# A helical minibinder against a mycobacterial gamma-glutamylcyclotransferase

The starting design is a 70-residue minibinder that lays its first helix across a gamma-glutamylcyclotransferase from Mycobacteriaceae. The structures and binding effects described here are all computed and would need testing in the lab.

Target sequence: MTARVFVYGTLKPGQHRWPALARFADGEQVDARVPGLLFDPGWGWPAAVFDPDHPEDVPGVVVAIEPDSIREALATLDDIEGVAAGLFERVLLDVGGAPCWAYHWPGPTAQFRRIPCWPPPGTG

Starting design: QKYLKYANDKEGRLLIKKFIKYMIENYPDLTPNPKDPEIRKIIKELFKEFAKEYGFNPDDFSEDDYLPPP

The two are predicted to dock like this:
């Protein structure tokens, strides 16, 4: 089970959910870009649709998790992301040639605003 | 913050996530805007309908639990 997670929204360092992830972090946080699209549903958090064949990228951060804490960390993140409710899905990505957890939006996106990053530019 | 109080209840957090999913799937044209009184009223009424369908009391939640932040 990989001990790395790619975060792109409110869980990123400096964003308001970061403290919930930070307590499990072990090592450096590394900027990364993962193929896919990023949306703003209007609820205060972004939604990524990952696609390894997509020409656009989702900017984010790879966070290393203390290995003995990975199960607790993923349970905490799954709760935040609403995995049990079917809001987000936890998926396994290839980031830099190695496996990495991420939260994929499985639902409709047609009414969402496309954004290049979170927080979106010019929002303050 | 009020939503942080209820968010510590796992069952309540699950219901809120289900409500948000329900809103996105069934009302995709509705842009949540907590500063617009008509939008707030619509979301409040939809939350009451959702609670009736899912068998819980909507009064167990504050508005801050299910409205997006401003």
């Amino acid at each position: 089970m990989t001990a790395r997670v790619f975060v792109y929204g409110t869980l990123k360092p400096g964003q308001h959910r970061w403290p919930a992830l930070a307590r499990f972090a072990d090592g450096e946080q590394v900027d990364a870009r993962v193929p896919g699209l990023l949306f703003d549903p209007g609820w205060g958090w972004p939604a990524a649709v990952f696609d390894p064949d997509h020409p656009e990228d989702v900017p984010g951060v790879v966070v290393a998790i203390e290995p003995d804490s990975i199960r607790e960390a993923l349970a905490t993140l799954d709760d935040i992301e609403g995995v049990a409710a079917g809001l987000f899905e936890r998926v396994l990505l290839d980031v830099g040639g190695a496996p990495c957890w991420a939260y994929h939006w499985p639902g409709p996106t047609a009414q969402f605003r496309r954004i290049p990053c979170w927080p979106p530019p010019g929002t303050g | 913050q009020k939503y942080l109080k209820y968010a510590n209840d796992k069952e309540g957090r699950l219901l809120i996530k289900k409500f948000i999913k329900y809103m996105i799937e069934n009302y995709p044209d509705l842009t949540p805007n907590p500063k617009d009184p008509e939008i707030r009223k619509i979301i409040k009424e939809l939350f009451k309908e959702f609670a009736k369908e899912y068998g819980f009391n909507p009064d167990d939640f504050s508005e801050d639990d299910y409205l997006p932040p401003p």

At one end of helix 1, the binder's Arg13 forms a salt bridge with the target's Asp79. Leu14, Lys17, Lys18 and Lys21 follow along the target stretch from Ile80 to Leu87. Further on, the binder's Ile20, Met23 and Ile24 meet an aromatic patch made of target Trp43, Trp45, Trp105 and Phe112. Helix 2 and the C-terminal tail close in around Trp43.

Each mutant is compared with the working design, meaning the best one so far.

## Helix 1 and the tryptophan patch

The first edit is Met23 to Leu, at a helix 1 position that rests against the target's Trp43. It is expected to help, and Leu23 enters the working design. The leucine keeps that contact while its neighbours adjust: Ile20 trades Trp43 for target Leu87, Ile24 reaches target Pro108, and Pro32 meets target Gln111. Leucine is less flexible than methionine and may offer the indole ring a steadier nonpolar partner.

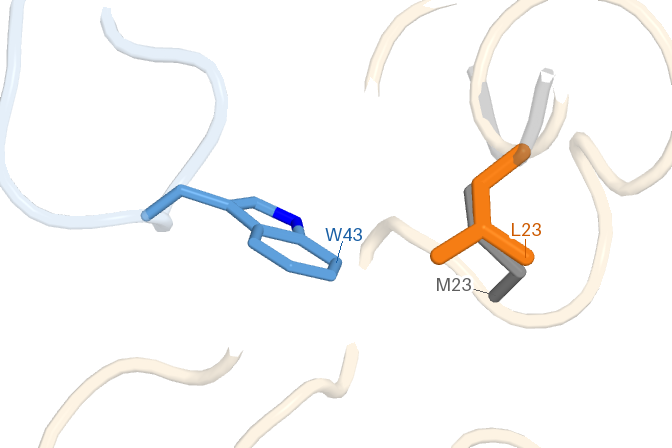
Met23 to Leu beside target Trp43, with the old side chain in gray, the new one in orange and the target in blue. Here and below, any dashes link polar atoms that lie close in one sampled model; the description keeps to bonds found in a majority of the models.

The next mutant combines Lys17 to Phe, Ile20 to Val, Ile43 to Val and Leu67 to Tyr. Lys17 hydrogen-bonds to the backbone of target Ile80 and lies against Gly82, close to the target's like-charged Arg17. Ile20 touches target Trp45 and Leu87, while the binder's Ile43 and Leu67 both touch target Trp43. The set is expected to hurt badly. The binder shifts, Val20 moves over to Trp43, and positions 43 and 67 disengage. Phe17 contacts Gly82 and Leu87, but its side chain cannot replace the hydrogen bond. Any of these changes could contribute.

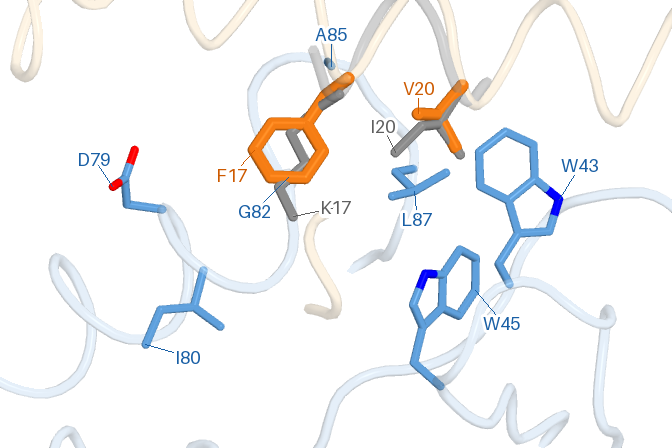
Lys17 to Phe and Ile20 to Val, with target Trp43, Trp45, Ile80, Gly82 and Leu87.

Another mutant stays within helix 1: Lys17 to Glu, Lys18 to Val, Ile20 to Leu and Lys21 to His. Besides the contacts just described for positions 17 and 20, this involves Lys18 on target Ala85 and Lys21 on target Gly86 and Leu87. Together the edits are expected to hurt a great deal. The binder can no longer be placed reliably, so there are no new contacts to read. Glutamate might look attractive near the target's Arg17, but it cannot donate a hydrogen bond to a backbone carbonyl as lysine can.

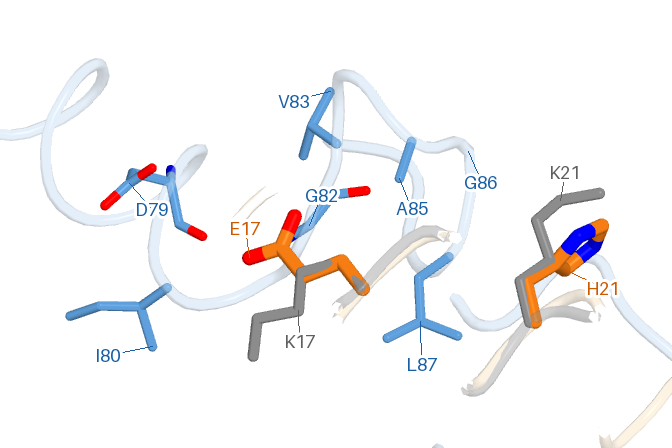
Lys17 to Glu and Lys21 to His, overlaid on the working design's pose, near target Ile80, Gly82, Gly86 and Leu87.

Leu14 to Glu comes with Pro32 to Leu, Tyr66 to Trp and Leu67 to Val. Leu14 covers target Ala84 and Ala85, Pro32 meets Gln111, and in the tail Leu67 leans on Trp43 while Tyr66 only grazes it. This combination is expected to hurt severely, and again the binding geometry is uncertain. A carboxylate against two alanines is a plausible liability, though it is not tested alone.

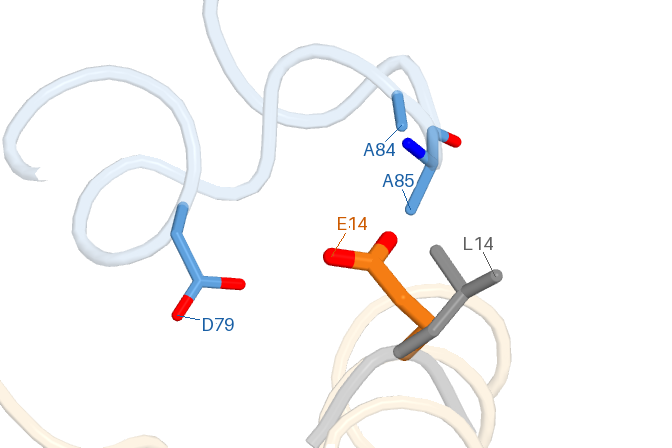
Leu14 to Glu near target Asp79, Ala84 and Ala85.

## Helix 2 and its surroundings

Thr31, in the binder's helix 2, sits against target Trp43 and makes a backbone hydrogen bond to it. Editing Thr31 to Ser is expected to make little difference, and the threonine stays. Serine gives up the packing but keeps the hydrogen bond, which suggests that the threonine's methyl group is dispensable.

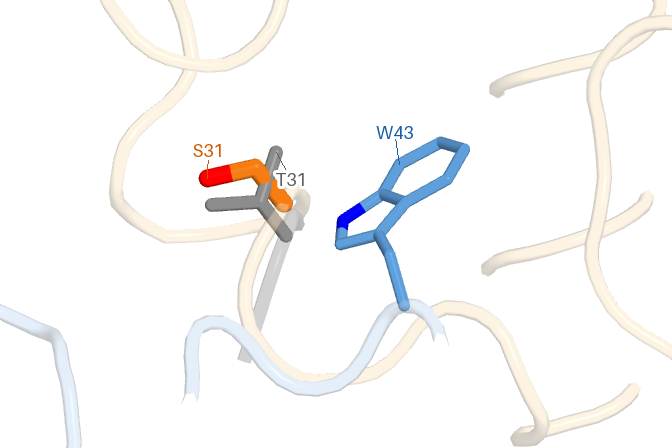
Thr31 to Ser beside target Trp43.

Ile24 to Ala shortens a helix 1 side chain that spans target Trp105, Pro108 and Phe112. This single edit is expected to hurt greatly. Alanine reaches only Trp105, so the likely cost is the nonpolar surface no longer buried against the other two rings.

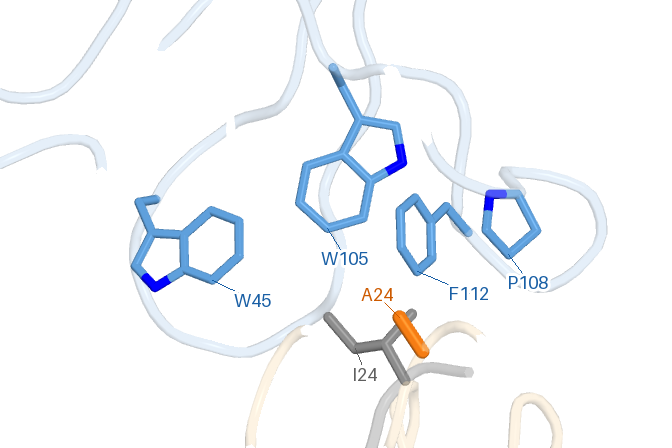
Ile24 to Ala among target Trp45, Trp105, Pro108 and Phe112.

The same position changes in a mutant carrying Lys18 to Met, Lys21 to Asn, Ile24 to Leu and Glu25 to Val. The lysines lie along target Ala85 to Leu87, Ile24 sits in the aromatic patch, and Glu25 just brushes Pro108. The group is expected to hurt substantially, and no dependable binding arrangement emerges. Whether leucine alone could stand in for Ile24 remains open.

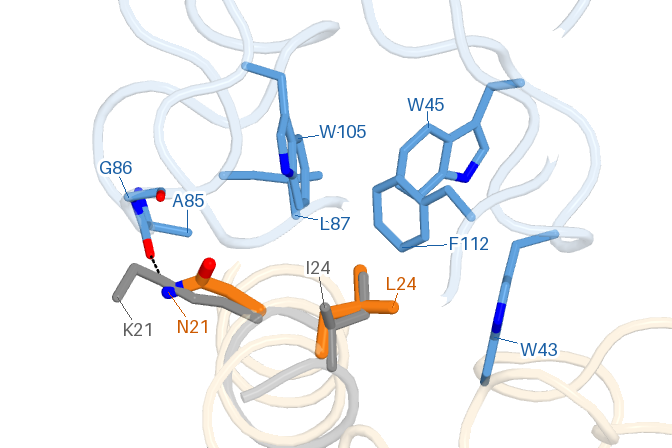
Ile24 to Leu and Lys21 to Asn, with target Gly86, Leu87, Trp105 and Phe112.

Lys52 to Arg alters a helix 3 residue with no lasting contact to the target. The expected effect is neutral, and the edit is not kept. Arginine preserves the charge and likewise stays out of the interface.

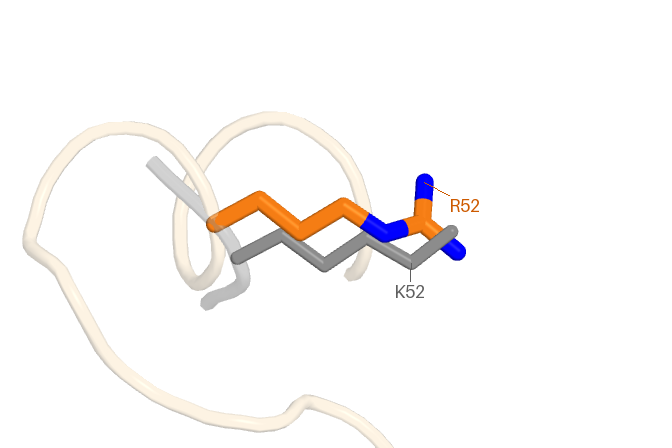
Lys52 to Arg, with no target residue near enough to draw.

Thr31 to Glu returns to the residue that both touches and hydrogen-bonds to target Trp43. It is expected to hurt badly. Glu31 makes no stable contact, and the binder's nearby Pro34 also loses its hold on Trp43. Since serine is tolerated, the position probably needs a small, uncharged side chain that lets the backbone approach the tryptophan.

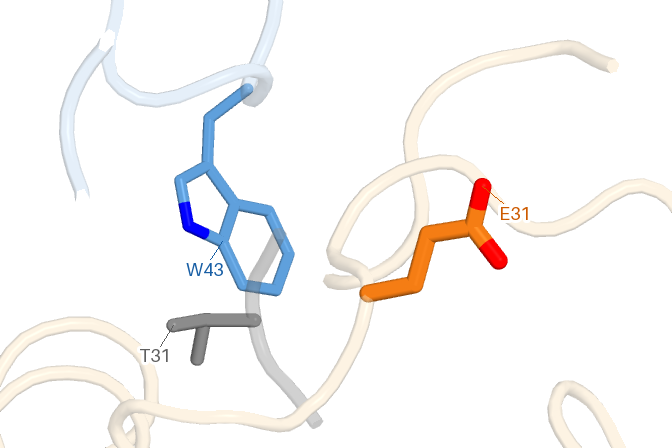
Thr31 to Glu beside target Trp43.

Leu23 to Arg puts a charge where the leucine lies against target Trp43. This is expected to hurt considerably. Arginine still touches the ring, but Ile20 loses target Trp45, and Thr31 shifts its packing from Trp43 to target Pro41 and Phe112. Although arginine can stack on tryptophan, its length and charge seem to disturb a cluster that accommodates methionine or leucine.

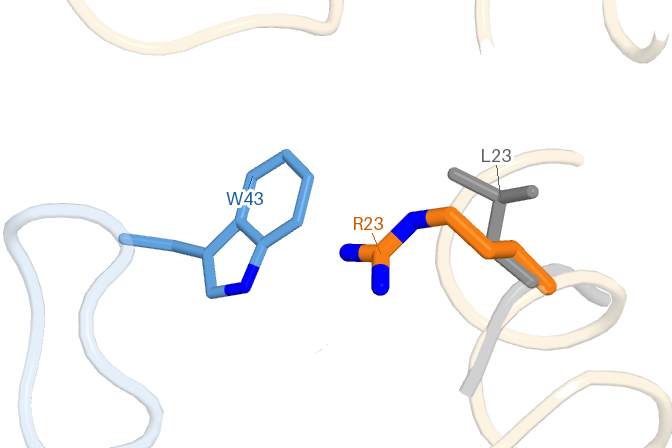
Leu23 to Arg against target Trp43.

Asn33 to Lys falls in the loop after helix 2, where the asparagine has no steady partner on the target. Binding is expected to stay about the same, and Asn33 remains. The lysine finds no partner either, so its charge presumably goes unfelt.

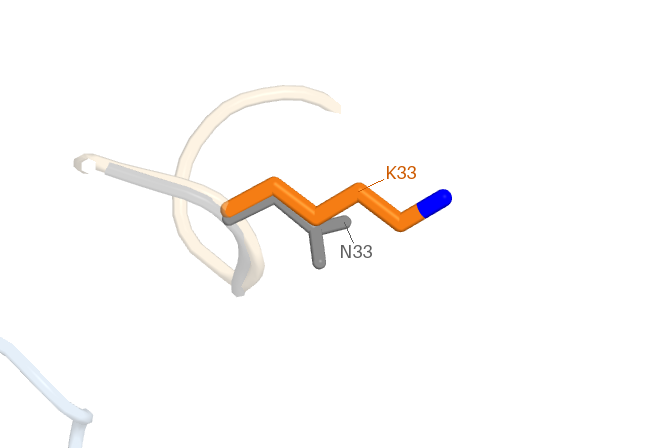
Asn33 to Lys, with no target residue within drawing range.

## Along the target's Ala85 to Leu87 stretch

One mutant joins Ile20 to Met and Lys21 to Leu with Tyr66 to Met and Pro68 to Val. Ile20 bridges target Trp45 and Leu87, and Lys21 runs along Gly86 and Leu87. Pro68 rests on Trp43, which Tyr66 skims. These edits are expected to hurt heavily. The binder settles differently, with Met20 keeping only Trp45, Leu21 keeping only Leu87, and both edited tail residues leaving Trp43. The hydrogen bonds from Lys17 and Thr31 also disappear, so the damage appears spread across the interface.

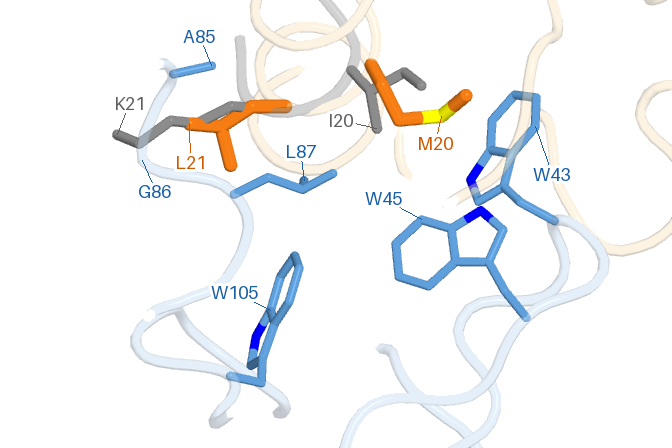
Lys21 to Leu and Ile20 to Met, with target Trp43, Trp45, Gly86 and Leu87.

Lys21 to Leu alone isolates the side chain lying along target Gly86 and Leu87. It is expected to hurt, though less than the combination. Leucine touches the same residues, so its own contacts do not explain the result. Elsewhere Ile20 loses Leu87 and Pro32 loses Gln111. Perhaps lysine's slender chain fits this loop better while leaving its charge in water.

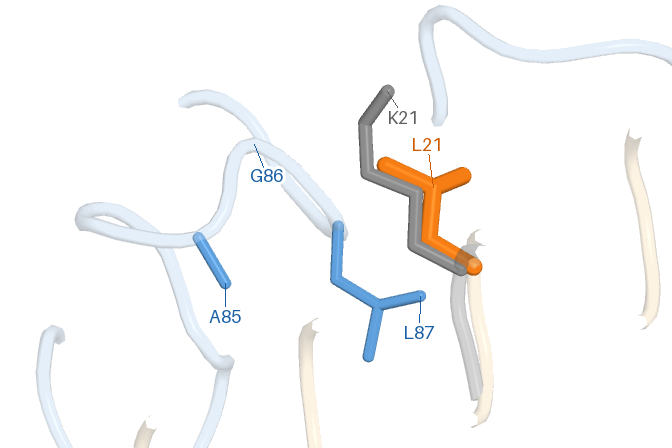
Lys21 to Leu beside target Ala85, Gly86 and Leu87.

The following mutant carries Arg13 to Glu, Lys18 to Arg, Lys21 to Ala and Leu67 to Gln. The old residues supply, in order, the salt bridge to target Asp79 and the packing on Ala85, on Gly86 and Leu87, and on Trp43. The net effect is expected to hurt. Glu13 disengages, Ala21 and Gln67 make only glancing contact, and Thr31 loses its hydrogen bond, while Arg18 stays on Ala85. The binder's Lys10 takes over the salt bridge and Lys17 hydrogen-bonds to the Asp79 backbone, which may soften the loss.

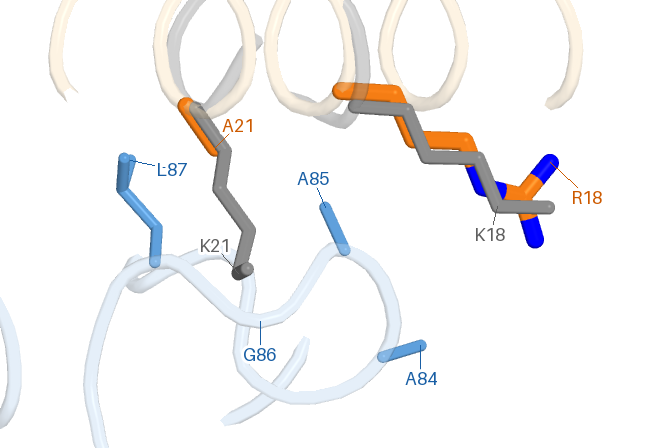
Lys21 to Ala and Lys18 to Arg along target Ala84, Ala85, Gly86 and Leu87.

## The rim around the target's Trp43

Thr31 to Ser reappears alongside Asp9 to Thr, Pro32 to Ala and Asn57 to Asp. Thr31 holds target Trp43 and Pro32 touches target Gln111, whereas Asp9 and Asn57 lie in loops without steady target contacts. This mutant is expected to help, and all four edits pass into the working design. Ser31 keeps the backbone hydrogen bond, Ala32 barely reaches Gln111, and the binder's Ile43 leaves Trp43. These contacts do not account for the gain. Ser31 alone is neutral, so the benefit probably involves the other edits, perhaps through the binder's own conformation.

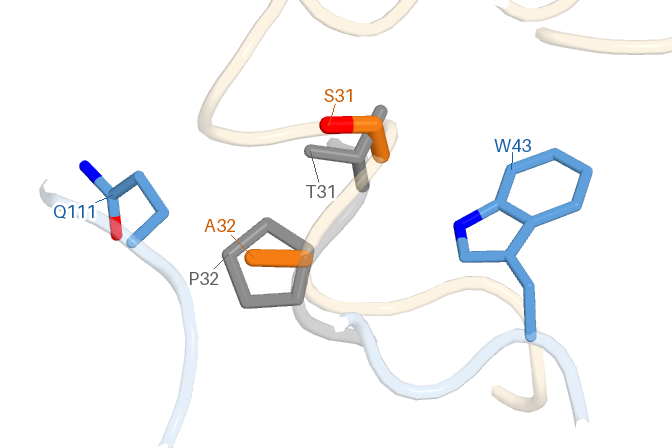
Thr31 to Ser and Pro32 to Ala, with target Trp43 and Gln111.

On that background come Ile20 to Met, Glu25 to Leu, Pro34 to Trp and Leu67 to Tyr. Ile20 now sits against target Trp43 and Trp45, Glu25 grazes Pro108, and Pro34 and Leu67 both contact Trp43. The mutant is expected to hurt sharply and is set aside. Some of its contacts look attractive: Leu25 settles on Pro108, Trp34 hydrogen-bonds to the backbone of target Gly42, and both new aromatics touch Trp43. However, Met20 lets go of the target and Ser31 loses its hydrogen bond. The added bulk at the rim apparently cannot make up for these losses.

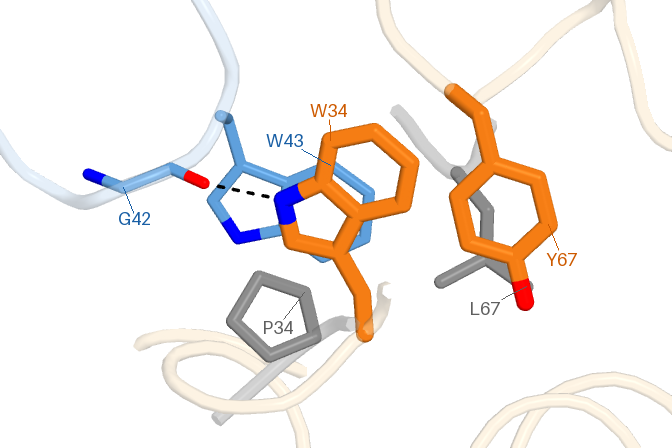
Pro34 to Trp and Leu67 to Tyr, with target Gly42 and Trp43.

## What this target wants

The best design overall carries Asp9 to Thr, Met23 to Leu, Thr31 to Ser, Pro32 to Ala and Asn57 to Asp. It is expected to bind much better than the starting design, and its modelled interface is well defined, including a hydrogen bond from the binder's Asp29 to target Gln111.

Final design: QKYLKYANTKEGRLLIKKFIKYLIENYPDLSANPKDPEIRKIIKELFKEFAKEYGFDPDDFSEDDYLPPP

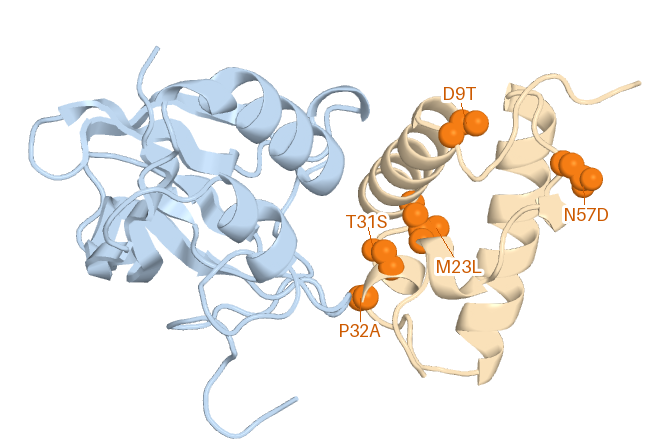
The final complex, with the target in pale blue, the binder in pale orange and the side chains that differ from the start as orange spheres.

The predictions favor branched nonpolar side chains on the target's aromatic patch: Leu23 on Trp43, Ile24 on Trp105 and Phe112, and Ile20 on Trp43 and Trp45. They also favor serine or threonine at binder position 31, preserving the backbone hydrogen bond to Trp43, with Pro34, Leu67 and Pro68 around the same ring.

Along the rest of helix 1, they favor Arg13 for target Asp79, Leu14 on Ala84 and Ala85, Lys17 for the Ile80 backbone, Lys18 on Ala85, and Lys21 along Gly86 and Leu87. Single edits support the choices at 21, 23, 24 and 31, while the evidence for the others comes from contacts and combined edits.

The changes to avoid are those predicted to weaken binding on their own: arginine at 23, glutamate at 31, alanine at 24 and leucine at 21. Replacing several helix 1 contacts at once is also consistently expected to hurt.